User: What surface does this antibody Fv cover on its target, the co-chaperonin GroES from Peptoniphilaceae?
Target sequence: MNLKPLEDKLVIKKIEKEETTKSGIVLPSSAKEESNMAEVIAIGKGILDDEKKKDEIQVGDKIIFSKYAGSELEVEDEKFTIIKFSDILAVIK
Starting heavy and light chains: VH: QVQLVQSGAEVRKPGASVKVSCKASGDGFSSSYISWVRQAPGQGLEWMGGIMPKFDFANYAQAFQGRVTITANESTSTAYMELSSLRSEDTAIYYCARWDRKVGAAAYWGAGTLVTVSS VL: DIQMTQSPSTLSASIGDRVTITCRASEGISDRLAWYQQKPGKAPKLLIYKASSLLSGAPSRFSGSGSGTDFTLTISSLQPDDFATYYCQQGVSLPLTFGGGTKLEIK

Predicted complex (target, then binder):
Amino acid sequence: MNLKPLEDKLVIKKIEKEETTKSGIVLPSSAKEESNMAEVIAIGKGILDDEKKKDEIQVGDKIIFSKYAGSELEVEDEKFTIIKFSDILAVIK
Amino acid sequence: QVQLVQSGAEVRKPGASVKVSCKASGDGFSSSYISWVRQAPGQGLEWMGGIMPKFDFANYAQAFQGRVTITANESTSTAYMELSSLRSEDTAIYYCARWDRKVGAAAYWGAGTLVTVSS
Amino acid sequence: DIQMTQSPSTLSASIGDRVTITCRASEGISDRLAWYQQKPGKAPKLLIYKASSLLSGAPSRFSGSGSGTDFTLTISSLQPDDFATYYCQQGVSLPLTFGGGTKLEIK
């Protein structure tokens, strides 16, 4: 699918959380809401051309982002979210 | 030293499935982006999909949606690509490759696995 | 998907020649372009990343240039070991698409 994020935007795909941990502990019902973890799918030109930002993120990275940030859309039964670079809280290594 | 060791050549009939493995040595398998790339005889490189094993979250090229499954086993440092409903045009060499985040490119490649689909 | 178009598809050249091959992206990819060399029966091998950075251990006769949509790979003085197929790949958007390849042949 062709989604070109403009300026300092990214296209991300939210990673659905498991309801239990590795130890078998059941997560609270509130943890079933939209995940704030995602994979970076596409990166806007404003990020790639910014010397301070360009090396912070790349396609395939897993990130933590501001939970209510961005605009959600669905294309061909797949959900994507467009966020600003500033909505990224951390890159998971 | 990163090395990617792929499983041996496979022969299959049309309609069957094949599962190719890619065993990584060295550090960082779980946090690496592992891609699968195929090359039909005399043709170019075609990106099929990729996975970061730690998150068990795969993405696929549109052409392979519904027929390919990419998985990983962290405990054995092995990634897998399974292709179903095989056709003769799926005859190809299947490579696994590891993306190096620092360089932003596929810096490490397996030697390839030939899959032959014939009746 | 970002389409990567390489030209020429085949190039004939002599040892000692200066060779250029090109790669064009269907949309801007900044400097997120890699070049790979592939010899018959072998896996691809990374040569250049981020458009112009030569991978450690690659011969210094290889260089890359370009940004945005238009990129070139240059071999300053062709050696026998350089006859191979060369592929570009973009790194800004999934799927991580390759160019169609440029086969470099001895003239």

Expert: It covers strands around target E39 to I43 and G60 to K62, helical L48 and D49, the K54 to V59 loop, and both chain ends. Numbering is sequential along each chain, and antibody residues are marked heavy or light. All structures and binding outcomes here are predictions, with no measurements behind them.

User: What does light S30->Y in CDR-L1 do?

Expert: The modelled interaction gets much weaker. Serine touches target L48 and hydrogen-bonds to D49, whereas tyrosine yields no reliable pose. Its ring may be too bulky here.

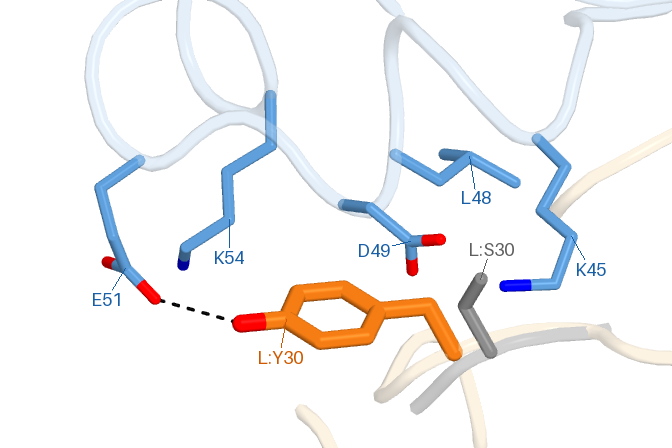
Light S30->Y near target L48 and D49, with the old side chain gray, the new one orange and target residues blue. The close-ups each come from a single predicted structure, whose polar contacts are dashed; a bond that most other predictions lack is treated as absent in the text.

User: And light S93->G in CDR-L3?

Expert: It is predicted to bind more weakly. Serine rests against target A42, which glycine only grazes, and heavy F57 loses contact with target K62. Removing the side chain probably costs packing and loosens the loop.

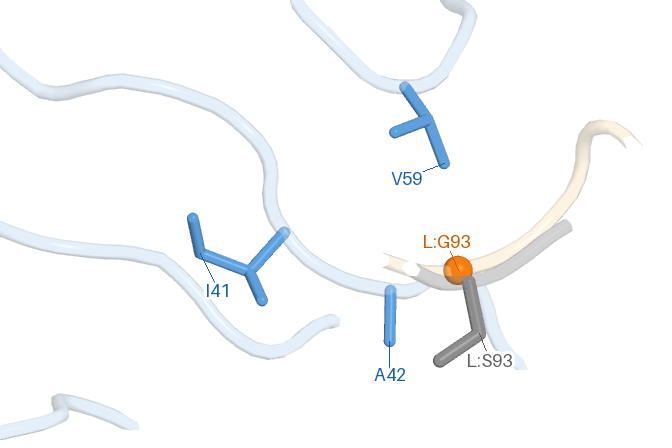
Light S93->G beside target I41, A42 and V59.

User: How does heavy F55->I in CDR-H2 fare?

Expert: Predicted affinity decreases. Both residues meet target M37, K62 and I92, but a flat ring may cover them better than a branched chain. Heavy N59 also loses its hydrogen bond to target K13.

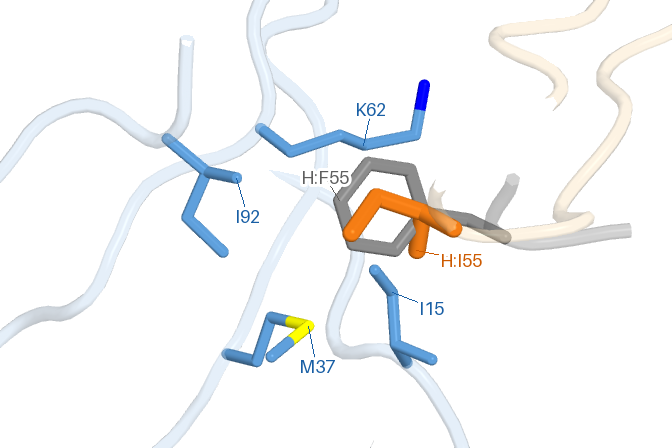
Heavy F55->I with target M37, K62 and I92.

User: What about heavy R101->V/light L96->F, in CDR-H3 and CDR-L3?

Expert: That is a large predicted loss, with no dependable pose. Arginine forms a salt bridge with target D61 and hydrogen-bonds to the E56 backbone, which valine's side chain cannot do. Light L96 only skims target V59, and phenylalanine adds bulk there. Either mutation could be responsible.

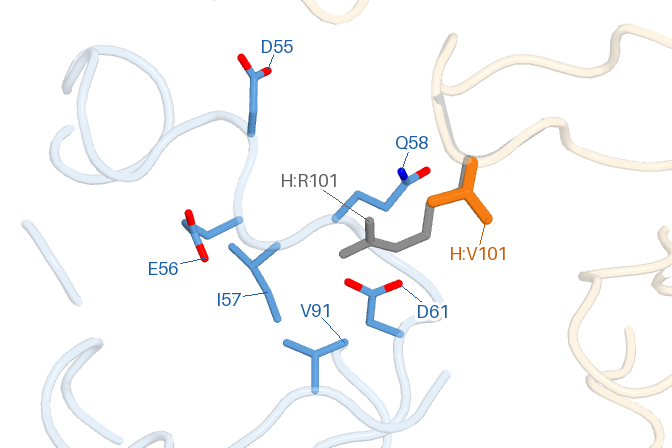
Heavy R101->V, laid onto the parent's pose, near target E56, Q58 and D61.

User: What happens with heavy M52->W in CDR-H2?

Expert: The modelled interface deteriorates sharply. Methionine lies against target K62, while the tryptophan variant has no trustworthy placement. A rigid indole may not fit where a flexible chain does.

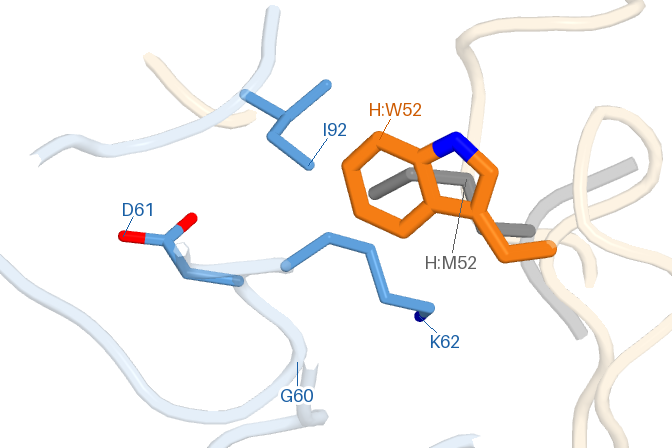
Heavy M52->W near target G60, D61 and K62.

User: And light L94->V in CDR-L3?

Expert: The modelled interaction gets weaker. Valine keeps the backbone hydrogen bond and packing with target I41 but no longer reaches V59. Light L96 picks up V59, apparently without making up for leucine's length.

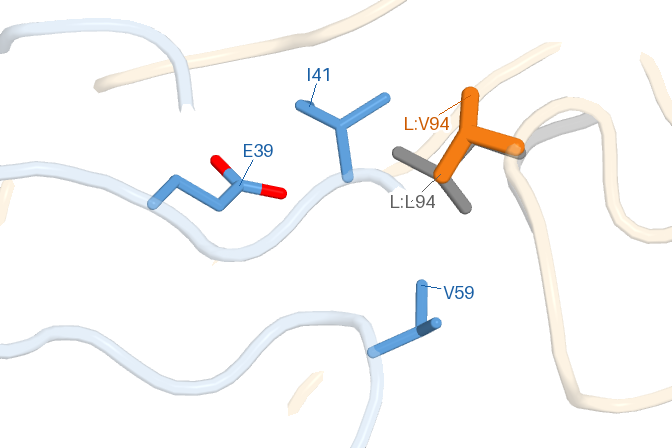
Light L94->V beside target I41 and V59.

User: What does light R32->Y in CDR-L1 change?

Expert: Predicted affinity stays about the same. Like arginine, tyrosine contacts target L48 and hydrogen-bonds to the K54 backbone, and it also leans on K54. A new salt bridge from light D31 to target K54 may offset the lost bond from light S30 to target D49. The parent sequence is kept.

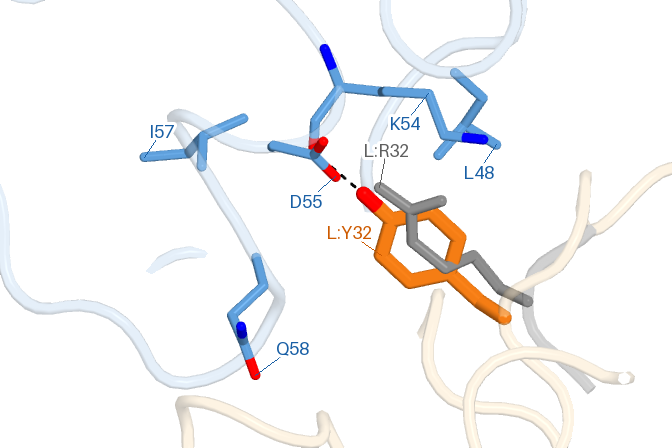
Light R32->Y with target L48, K54 and D55.

User: What about light S30->K?

Expert: It is predicted to bind far more weakly. Lysine might in principle pair with target D49, but no convincing pose emerges. Together with the tyrosine result, this suggests that the spot beside L48 favors a small residue.

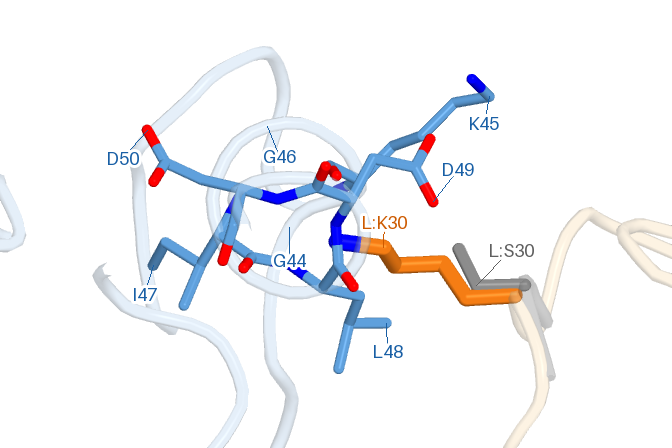
Light S30->K, laid onto the parent's pose, near target K45, L48 and D49.

User: How does heavy N59->V/R101->G, in CDR-H2 and CDR-H3, turn out?

Expert: The modelled interface deteriorates. Valine trades asparagine's hydrogen bonds with target K13 and E39 for packing against I41. Glycine gives up arginine's bonds to E56, Q58 and D61, only brushing Q58. Both remove polar contacts, so their effects cannot be separated.

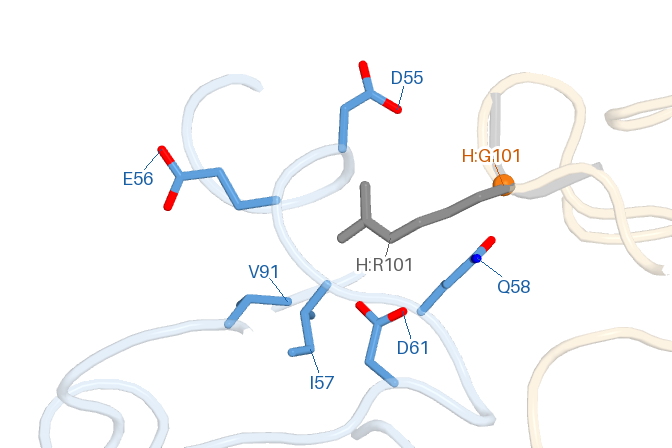
Heavy R101->G near target E56, Q58 and D61.

User: And light I29->L/S93->A, in CDR-L1 and CDR-L3?

Expert: Predicted affinity increases, and this becomes the parent sequence. Leucine, like isoleucine, hardly reaches target L48, and alanine sits against A42 as serine does. These contacts do not explain the gain, and neither mutation can be credited alone.

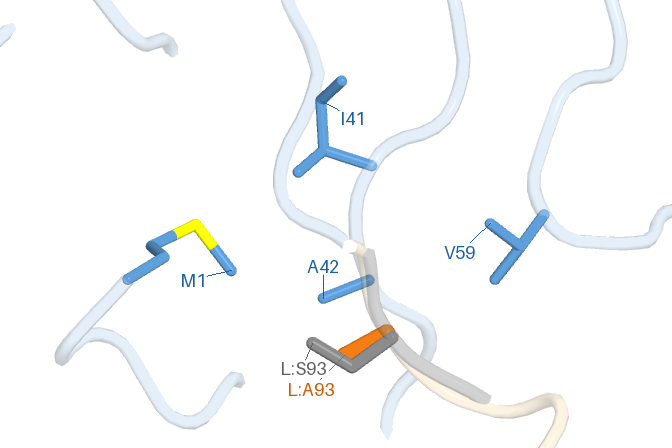
Light S93->A beside target I41 and A42.

User: What does light G91->V in CDR-L3 do?

Expert: The modelled interaction is essentially unchanged, so the parent sequence stays. Glycine and valine both only skirt target V59, leaving the added hydrophobic group little to bury against the target.

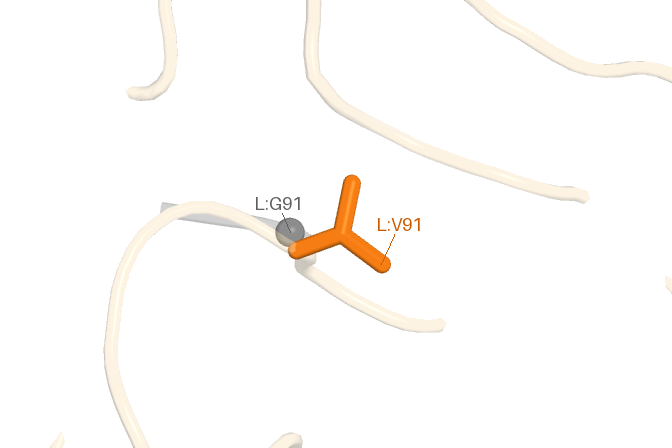
Light G91->V, with no target residue close enough to draw.

User: What about heavy R101->S/light A93->V?

Expert: The modelled interaction gets much weaker, and the pose becomes uncertain. Serine cannot replace arginine's salt bridge to target D61, and valine may crowd target A42, where alanine fits. Either or both could matter.

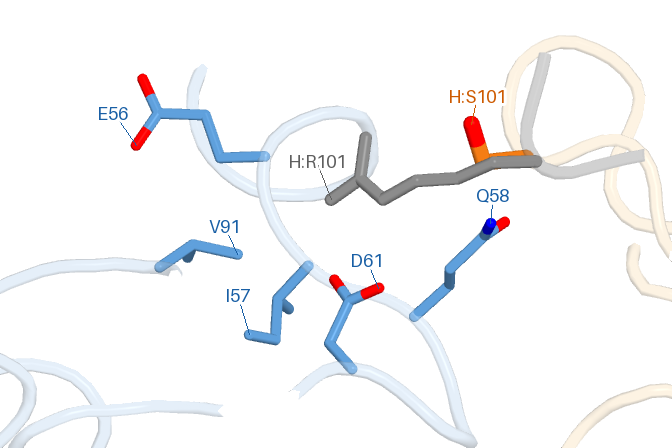
Heavy R101->S near target E56, Q58 and D61.

User: And light G91->T?

Expert: Predicted affinity holds roughly steady, and the mutation is not kept. Threonine also stays at the fringe of target V59, and light S30 loses a hydrogen bond to the target L48 backbone. Position 91 seems to contribute little directly.

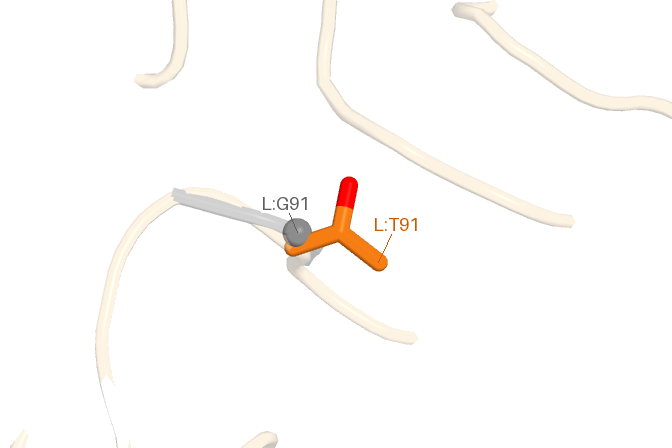
Light G91->T, with no target residue within drawing range.

User: How does heavy Y33->W in CDR-H1 fare?

Expert: The modelled interface improves, making this the parent sequence. Tyrosine covers target G60, and tryptophan extends to V59 as well. Glycine leaves the backbone exposed, which plausibly suits a broad, flat ring.

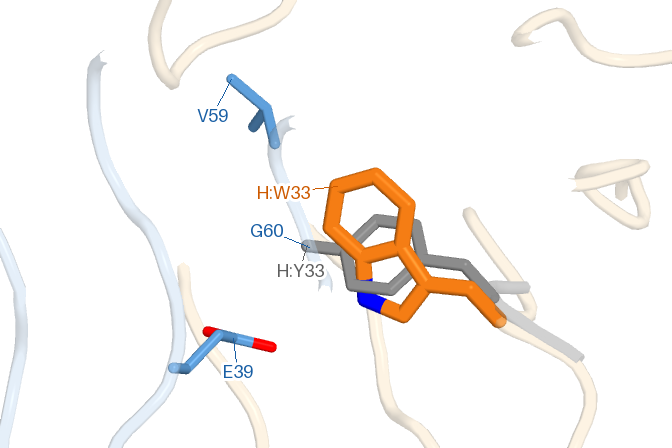
Heavy Y33->W with target E39, V59 and G60.

User: What happens with heavy W99->R in CDR-H3?

Expert: It is predicted to bind more tightly and becomes the parent sequence. Tryptophan hydrogen-bonds to target Q58. Arginine keeps that bond, packs along Q58, bonds to the V59 backbone and forms a salt bridge with D61, so its reach and charge appear well matched.

Elsewhere, light R32 gains a salt bridge with target D55, and light L96 meets target V59. Heavy W33 and M52 lose their contacts with target V59 and K62 respectively, and light S30 loses its bond to the target L48 backbone.

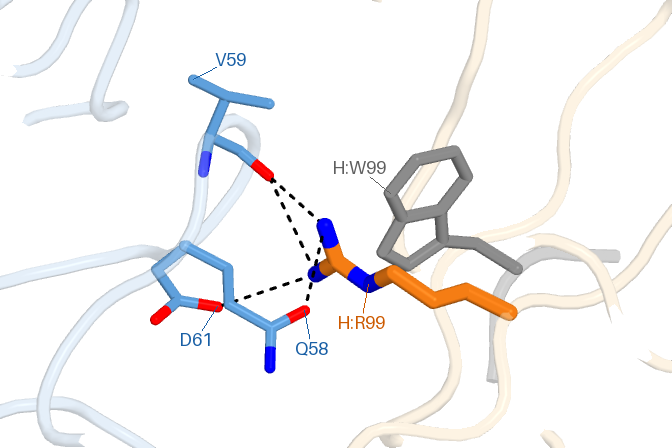
Heavy W99->R with target Q58, V59 and D61.

User: And heavy F55->W/R101->W?

Expert: That is a predicted loss. W55 meets the same target M37, K62 and I92 as phenylalanine. W101 packs broadly and hydrogen-bonds to target D61, but lacks the salt bridge and the bond to the E56 backbone. Heavy K54 also releases the target K93 backbone. Lost charge pairing may outweigh the added packing, though neither mutation is isolated.

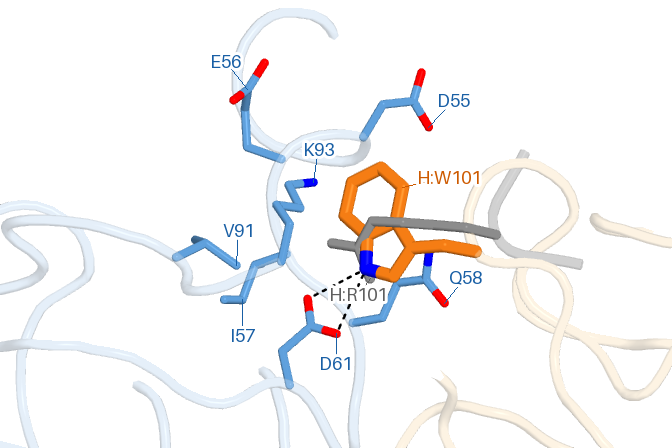
Heavy R101->W among target E56, Q58, D61 and K93.

User: What does heavy F57->P in CDR-H2 do?

Expert: Predicted affinity barely moves, and the parent sequence remains. Phenylalanine lies across target K13, I15 and E39, while proline makes no lasting contact. Heavy N59 gains packing on target E39, but heavy K54 and light L96 lose contacts. The neutral outcome is hard to explain from these changes, and suggests the ring is dispensable.

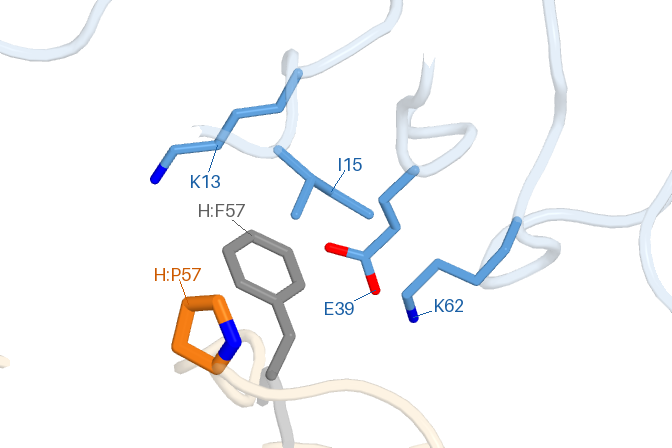
Heavy F57->P near target K13, I15 and E39.

User: And heavy R99->Q?

Expert: Predicted affinity decreases. Shorter, uncharged glutamine only grazes target Q58, losing arginine's bonds to Q58, V59 and D61. The salt bridge from light R32 to target D55 and light L96's contact with target V59 go too. New contacts from heavy W33, M52 and F57 apparently do not compensate.

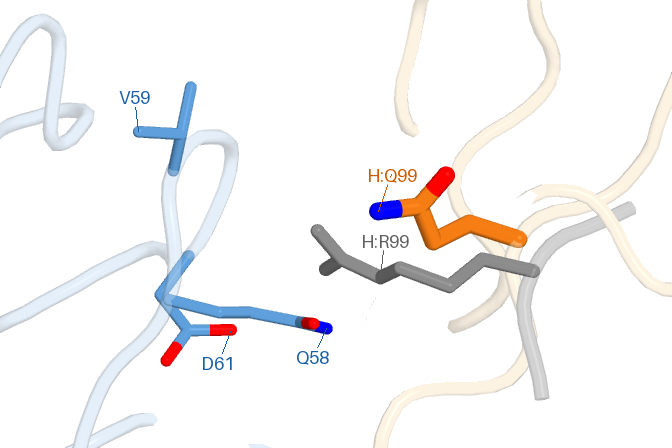
Heavy R99->Q near target Q58, V59 and D61.

User: Which design comes out best overall?

Expert: The one carrying light I29->L/S93->A and heavy Y33->W/W99->R. It is predicted to bind far more tightly than the start, with a confidently modelled interface.
Its sequence: VH: QVQLVQSGAEVRKPGASVKVSCKASGDGFSSSWISWVRQAPGQGLEWMGGIMPKFDFANYAQAFQGRVTITANESTSTAYMELSSLRSEDTAIYYCARRDRKVGAAAYWGAGTLVTVSS VL: DIQMTQSPSTLSASIGDRVTITCRASEGLSDRLAWYQQKPGKAPKLLIYKASSLLSGAPSRFSGSGSGTDFTLTISSLQPDDFATYYCQQGVALPLTFGGGTKLEIK

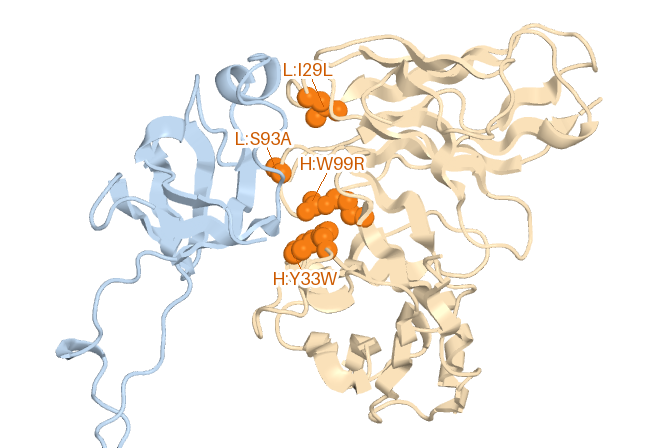
The whole final complex, with the target pale blue, the antibody pale orange and side chains that differ from the start as orange spheres.

User: So what does this target want from a binder?

Expert: The predictions favor long, positively charged side chains facing target Q58 and D61. The clearest case is arginine at heavy 99. Heavy R101 probably matters too, since every variant replacing it shows a predicted loss, though always alongside another mutation.

They also favor tryptophan at heavy 33 over target G60, and phenylalanine at heavy 55 against target M37, K62 and I92. Light 94 suits leucine, which reaches target I41 and V59, while backbone hydrogen bonds from light 92 and 94 hold the target's I41 to I43 strand. Small side chains fit nearby: alanine at light 93, kept together with light L29, and serine at light 30.

The predictions disfavor large residues at light 30, tryptophan at heavy 52, glycine at light 93, and shorter replacements at light 94 or heavy 99. Light 32, light 91 and heavy 57 tolerate the substitutions tried, without a predicted gain.